The starting design was an antibody Fv, made of a heavy chain (HC) and a light chain (LC), directed at a bacterial 2Fe-2S iron-sulfur cluster binding domain-containing protein.

Target: MADDTIQLEVDLDGAHHTLACGRNEPLLTAMLRLGLKAPHSCRMGECGTCMCTLLEGKVHLRNNEVLDPDDLAQGWILACQAIADTPTVKVKFPD

Starting design: VH: EVQLVESGGGVVQPGGSLRLSCVASGFTVKDHSFNWVRQAPGKGLEWVAFVWRIINKQYYAESVRGRFTISRDDSKNTVFLQMDSLRPEDTAIYYCAKDPGYRKGSSSPHYFDHWGQGTLVTVSS VL: QSALTQPASVSGSPGQSITISCTGTSSDGRHIYHVSWYRQHPGEAPKAIIFDASKRPSGISNRFSGSKFGNTASLTISGLQAEDEADYYCAALVKRRKRLFGGGTKVTVL

The two are predicted to dock like this:
Amino acid sequence: MADDTIQLEVDLDGAHHTLACGRNEPLLTAMLRLGLKAPHSCRMGECGTCMCTLLEGKVHLRNNEVLDPDDLAQGWILACQAIADTPTVKVKFPD
Amino acid sequence: EVQLVESGGGVVQPGGSLRLSCVASGFTVKDHSFNWVRQAPGKGLEWVAFVWRIINKQYYAESVRGRFTISRDDSKNTVFLQMDSLRPEDTAIYYCAKDPGYRKGSSSPHYFDHWGQGTLVTVSS
Amino acid sequence: QSALTQPASVSGSPGQSITISCTGTSSDGRHIYHVSWYRQHPGEAPKAIIFDASKRPSGISNRFSGSKFGNTASLTISGLQAEDEADYYCAALVKRRKRLFGGGTKVTVL
Repeated sequence: MADDTIQLEVDLDGAHHTLACGRNEPLLTAMLRLGLKAPHSCRMGECGTCMCTLLEGKVHLRNNEVLDPDDLAQGWILACQAIADTPTVKVKFPD
Repeated sequence: EVQLVESGGGVVQPGGSLRLSCVASGFTVKDHSFNWVRQAPGKGLEWVAFVWRIINKQYYAESVRGRFTISRDDSKNTVFLQMDSLRPEDTAIYYCAKDPGYRKGSSSPHYFDHWGQGTLVTVSS
Repeated sequence: QSALTQPASVSGSPGQSITISCTGTSSDGRHIYHVSWYRQHPGEAPKAIIFDASKRPSGISNRFSGSKFGNTASLTISGLQAEDEADYYCAALVKRRKRLFGGGTKVTVL
């Protein structure tokens, strides 16, 4: 039961959302499945449209051809490639 | 009506500098990403630089990296290309081009939906 | 130079269909993404005619169609008209937000 999902919190367009996200499900996939209008395009880690900042928790990226080490150090992630490594993850999309 | 108007082209000697401007009307520069694309006389199109709408981050073709700087001033609805250490091979018409912008709830397209008429830069030896 | 290969020229008679190919290099095994096509008449700025491989911007005739299979995109112009005589460029998104153009194809209407 608990090992199937994590709690994903999303700030998008000034609104806060709380979602259940699969343990191995990309954050963007969960957002779109549940009707959030999150920014995206390639969904392959190559364009950067899905960039958001990680406010809480940890993630790893399956693929990243956009963000450099300085971006990662500032907390940027690619929602389409990010897999949660903690039970709760919070992200914020740019306005 | 969406318009992009480039200016600032001219004739310069090798090693010189120019600053191109791209003034936008009919839409807000803040909501879009911008590209500079050049075309040498009798040649094809070459992408030069890109500035991202989400963050102030810039990307360059290897041929111009370290010499050219793309920037935007949202308060003036304008995009710039600062060109330093110019070479004869930089001679071209320089176009400003924009993307269609962010789209909620659907995949955002990545193409140059509007172009200016271009400004000619001539670097004569 | 360009990593996208197009034929240098293609010709056809009025009313015929022609197809222009755009092939990415496979030197790094990477797929090209977000392929777009631009028409350029002499002395004019380029104009987008296809985006995302197969979609048309508003105002573009359905005589223009596009497709992509693997690392090759194609632009087809049906019902060829004199105004279609122009240079055509493909473009694609690649690594680190860079964009590449093909070398261009001159279309001649005979």

The Fv sat mainly on the target's loops. HC CDR-H3 ran along target P39, H40 and S41, while CDR-H2 covered target M51 and W76 and formed salt bridges from HC K57 to target D68 and D71. The LC met target E46, C47 and E65. Numbering is sequential along each chain. All structures and outcomes were computed, and none was checked by experiment.

Each round modified the best design so far, called the parent.

## Round 1

The HC changes were I to R at position 55, S to G at 106 and S to P at 108. Their predicted effect was to leave binding about as it was, so the parent stayed.

HC R55 traded packing on target M51 for salt bridges to target D70 and D71. However, HC P108, lacking a backbone NH, lost the serine's hydrogen bonds to target H40 and S41. The pose shifted, and gains and losses may have cancelled.

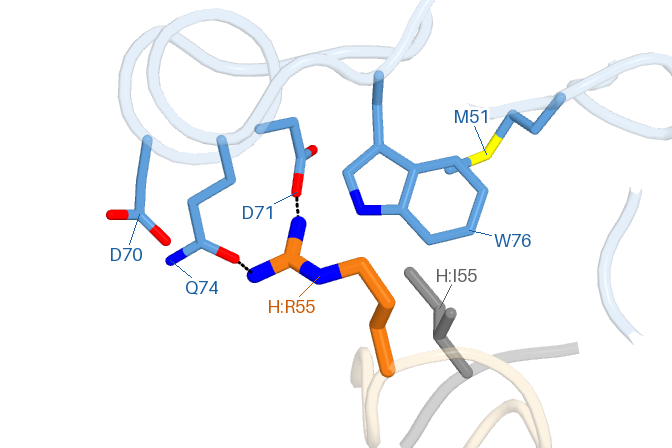
HC I to R at position 55 is shown near target M51, D70, D71 and W76, with the old side chain gray, the new one orange and target residues blue. In every panel, a dashed line is a polar contact in that particular model; the text follows the consensus of the predictions, so the two can differ.

## Round 2

Three neighboring HC serines were replaced: S to G at position 106, S to H at 107 and S to V at 108. In essence, this pushed predicted binding upward, and the variant became the parent.

HC G106 formed a backbone hydrogen bond with target H40, and HC H107 rested against target H40 and S41. HC V108 preserved the serine's backbone bonds while adding nonpolar contact with target T49. Together these apparently outweighed a lost salt bridge between HC K104 and target D13.

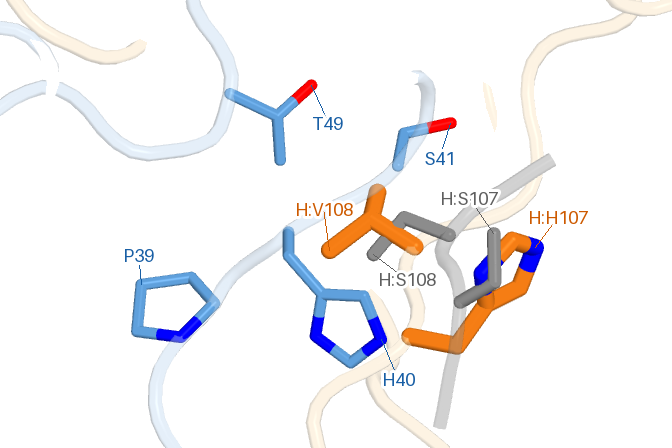
HC S to V at position 108 and S to H at 107 are shown with target H40, S41 and T49.

## Round 3

This round combined HC K to R at position 104, HC H to L at 110 and LC I to G at 32. The variant seemed, by prediction, to bind more strongly than the parent, and replaced it.

HC L110 gave up histidine's hydrogen bond to target T49 and packed against target S41 and C47, a small patch that plausibly suits an aliphatic side chain. HC R104 reached target D13, while LC position 32 made no lasting contact in either form.

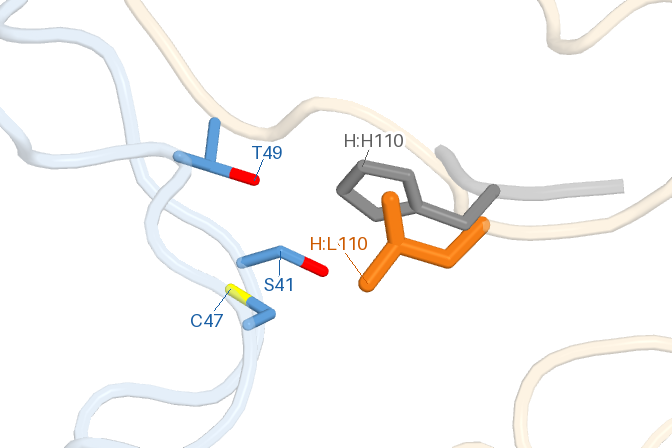
HC H to L at position 110 is shown with target S41, C47 and T49.

## Round 4

The changes were HC I to Y at position 55, HC G to S at 106 and LC H to V at 34. What they did to modelled binding was weaken it, and they were dropped.

HC Y55 kept its packing and added a hydrogen bond to target D71. But HC S106 lost glycine's backbone bond to target K37, and LC V34 could not reproduce histidine's bond to the target C42 backbone. Either loss may have mattered.

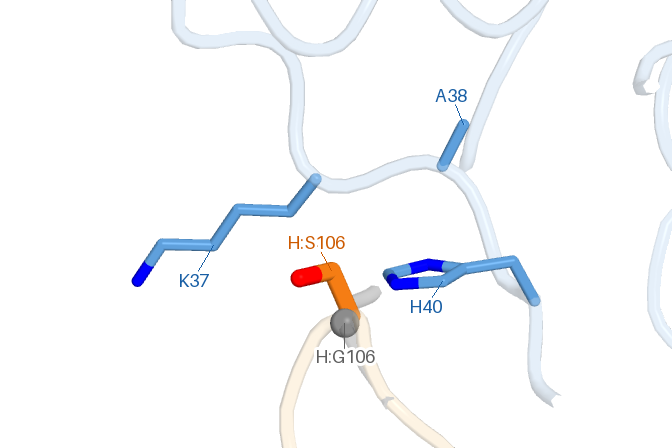
HC G to S at position 106 is shown with target K37, A38 and H40.

## Round 5

HC L to V at position 110 accompanied LC R to K at 96 and LC R to D at 97. Overall, these drove predicted binding sharply downward, and the parent was retained.

The shorter HC V110 lost target C47 and only grazed target S41. LC K96 lost the backbone bond to target E65. LC D97 made new backbone bonds, but placed a negative charge near target E46, probably an unfavorable pairing.

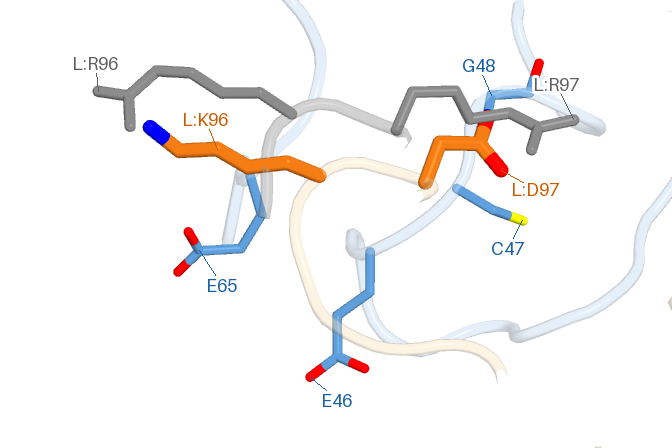
LC R to D at position 97 and R to K at 96 are shown with target E46, C47, G48 and E65.

## Round 6

The next variant carried HC I to V at position 55, HC G to L at 106 and LC H to I at 34. It appeared to bind far less strongly than the parent in the model, and was set aside.

HC L106 lost both backbone bonds, to target K37 and H40, suggesting that a bulky residue hindered the loop's close approach. HC V55 no longer reached target M51, and LC I34 touched target C42 without hydrogen bonding.

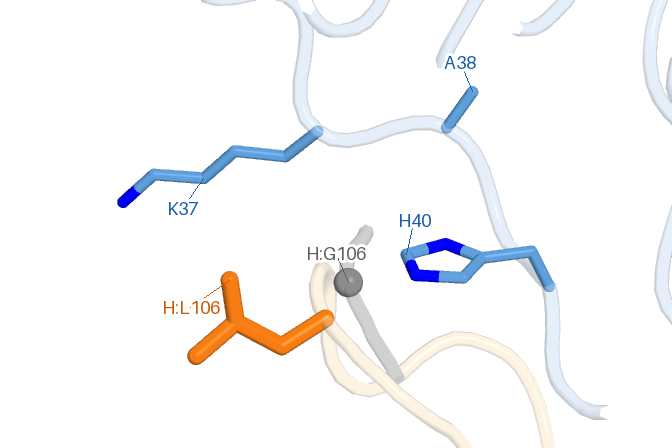
HC G to L at position 106 is shown with target K37, A38 and H40.

## Round 7

HC G to V at position 106 was joined by LC Y to V at 33 and LC L to F at 93. The computed effect was to weaken binding greatly, so none was kept.

Like leucine, HC V106 forfeited both backbone bonds. LC V33 lost tyrosine's contact with target M44. LC F93 extended its packing from target C47 to E46, apparently too little to compensate.

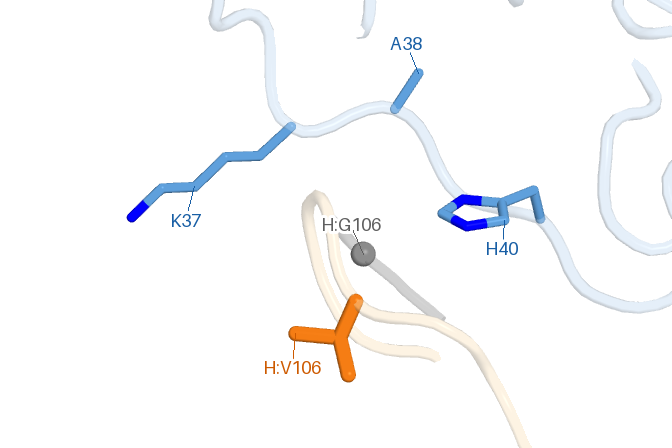
HC G to V at position 106 is shown with target K37, A38 and H40.

## Round 8

The changes were HC I to A at position 55, LC R to L at 96 and LC R to Y at 97. Essentially, they sent predicted binding steeply downward, and the parent stood.

HC A55 was too short to reach target M51 or W76. LC L96 and Y97 lost backbone bonds to target E65 and C47, respectively, although the tyrosine packed against target C47 and G48. Removing two positive charges beside an acidic surface may also have hurt.

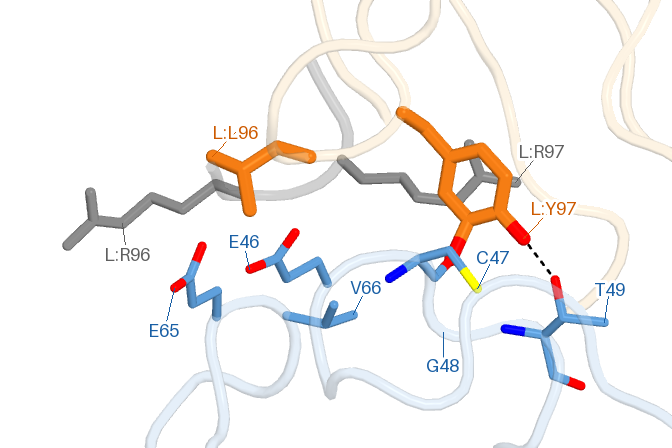
LC R to Y at position 97 and R to L at 96 are shown with target E46, C47, G48 and E65.

## Round 9

This round introduced HC I to V at position 54, HC G to I at 106 and LC L to K at 93. The variant was expected to bind far more weakly than the parent and was discarded.

No reliable pose emerged, so its contacts could not explain the result. In the parent, HC I54 had touched target T49 and M51, HC G106 had bonded to the target backbone, and LC L93 had covered target C47.

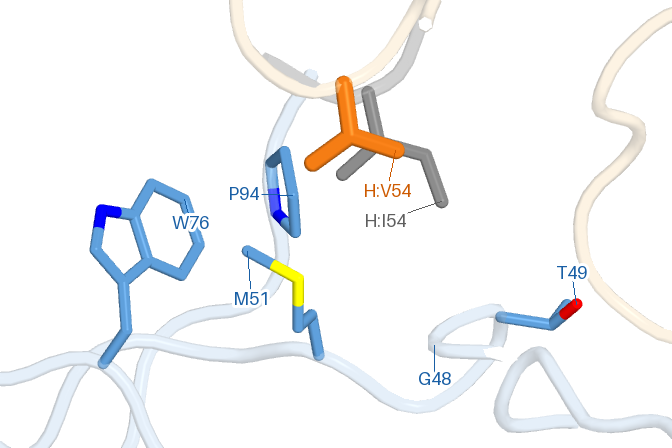
HC I to V at position 54 is shown with target T49, M51, W76 and P94.

## Round 10

HC H to N at position 107 was combined with LC H to D at 34 and LC L to Q at 93. What this did to predicted binding was weaken it severely, and the parent remained.

HC N107 and LC Q93 only brushed target S41 and C47, respectively, where their predecessors had packed. LC D34 lost target S41 and C42 altogether. LC D28 also came close to target E46, probably adding repulsion.

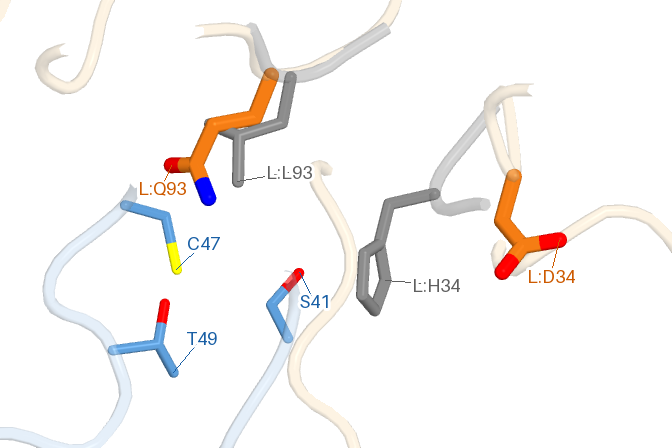
LC L to Q at position 93 and H to D at 34 are shown with target S41, C47 and T49, the old binder overlaid on the new pose.

## Round 11

The LC changes were G to V at position 29, V to G at 94 and R to T at 99. Taken together, they moved predicted binding upward, giving a new parent.

None of these positions steadily touched the target before or after, so any effect was presumably indirect, perhaps through loop shape. LC R30 now met target E46 and E65, and HC Y59 bonded to the target V66 backbone, although LC Y33 left target M44.

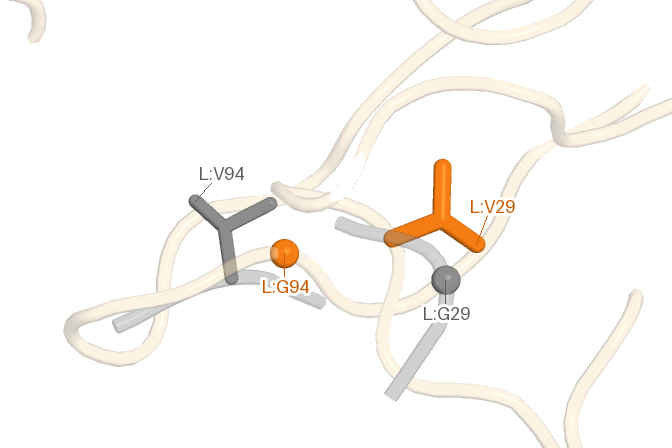
LC V to G at position 94 and G to V at 29 are shown, with no target residue near enough to draw.

## Round 12

The HC changes were I to F at position 54, Y to I at 102 and L to H at 110. In the model, this variant seemed to bind much less strongly than the parent, and it was not kept.

The parent's HC Y102 had packed on target P39 and hydrogen bonded to target D13 and the K37 backbone. Isoleucine, with no ring or hydroxyl, retained almost none of this. HC F54 kept target P94 but lost W76. HC H110 bonded to target S41 and T49, so the damage may have lain elsewhere.

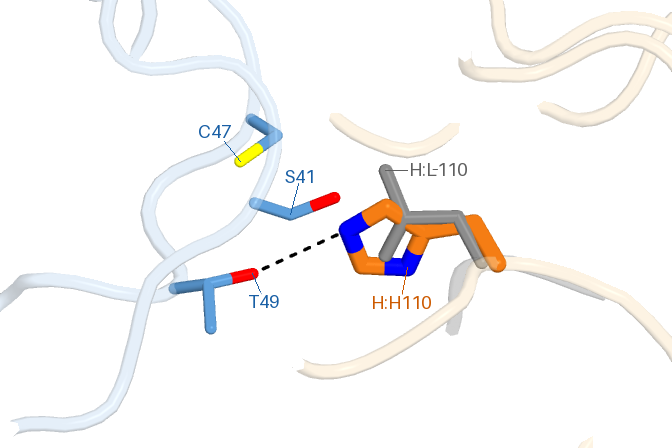
HC L to H at position 110 is shown with target S41, C47 and T49.

## Round 13

The HC received W to L at position 52, I to R at 55 and G to D at 105. The predicted effect was to weaken binding, so the parent stayed.

HC L52 scarcely reached target G48 and M51, which the broad tryptophan ring had covered, a plausible cause. HC R55 kept its packing and added a salt bridge to target D71. HC position 105 remained marginal to the interface.

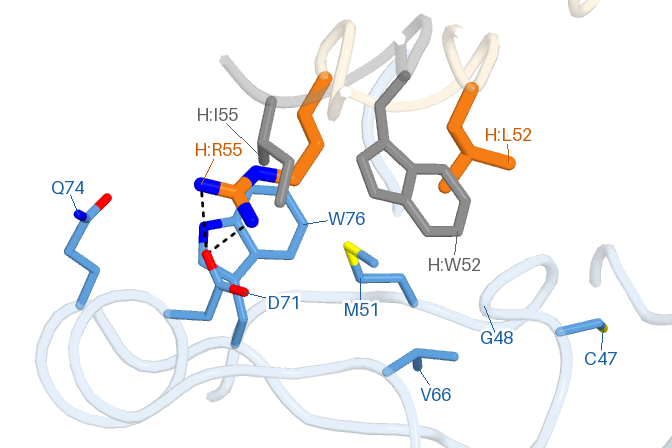
HC I to R at position 55 and W to L at 52 are shown with target G48, M51, D71 and W76.

## Round 14

The changes were HC R to N at position 53, HC L to R at 110 and LC H to T at 34. In short, they pushed computed binding downward and were dropped.

HC N53 lost arginine's hydrogen bond to the target D95 backbone. The long, charged HC R110 gave up leucine's packing on target S41 and C47, suggesting a poor fit. LC position 34 had no stable contact either way.

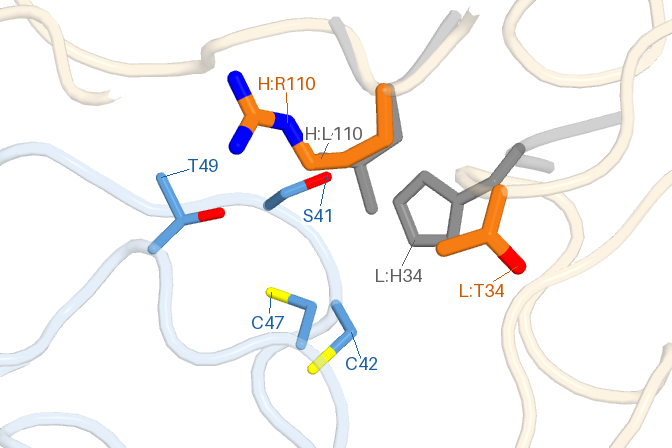
HC L to R at position 110 and LC H to T at 34 are shown with target S41, C42, C47 and T49.

## Round 15

HC Y to L at position 102 came with HC G to S at 106 and LC R to H at 30. This variant was predicted to bind far less strongly than the parent and was discarded.

HC L102 still touched target P39 but lost tyrosine's hydrogen bonds, and LC H30 lost the salt bridge to target E65. HC S106 preserved the backbone bond to target H40, making the polar losses the likelier explanation.

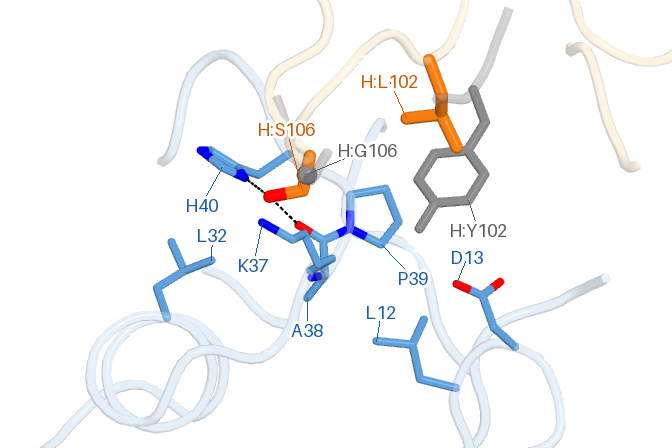
HC G to S at position 106 and Y to L at 102 are shown with target D13, K37, P39 and H40.

## The final design

The best design was that of round 11, which also carried the changes of rounds 2 and 3. It was predicted to bind far better than the start, with a confidently modelled interface.

Final design: VH: EVQLVESGGGVVQPGGSLRLSCVASGFTVKDHSFNWVRQAPGKGLEWVAFVWRIINKQYYAESVRGRFTISRDDSKNTVFLQMDSLRPEDTAIYYCAKDPGYRRGGHVPLYFDHWGQGTLVTVSS VL: QSALTQPASVSGSPGQSITISCTGTSSDVRHGYHVSWYRQHPGEAPKAIIFDASKRPSGISNRFSGSKFGNTASLTISGLQAEDEADYYCAALGKRRKTLFGGGTKVTVL

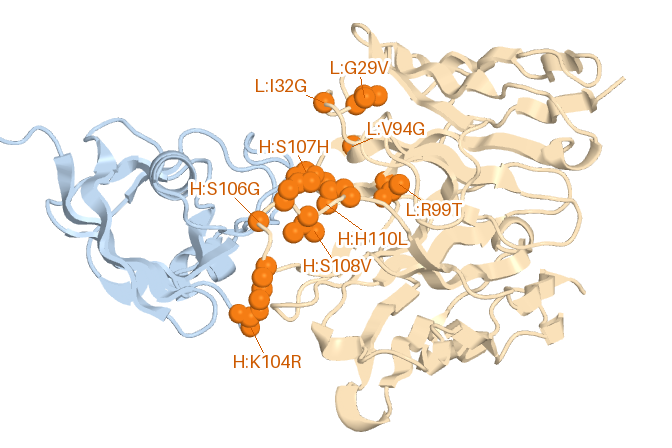
The final complex is shown with the target pale blue, the binder pale orange and side chains that differ from the start as orange spheres.

Because changes always came in groups, each preference is an inference. Along target H40 and S41, the predictions favored close backbone pairing, with glycine at HC 106, histidine at HC 107 and valine at HC 108. They favored nonpolar cover for target C47, from leucines at HC 110 and LC 93, and for target M51 and W76, from HC W52, I54 and I55.

Around this core, the predictions favored tyrosine at HC 102 to reach target D13, K37 and P39, and arginine at HC 53 and LC 97 to bond with the target backbone. The acidic rim suited positive partners, with HC K57 facing target D68 and D71 and LC R30 facing target E65. The predictions argued against bulk at HC 106, smaller side chains at HC 52 and 55, polar replacements for LC L93, and negative charge near target E46.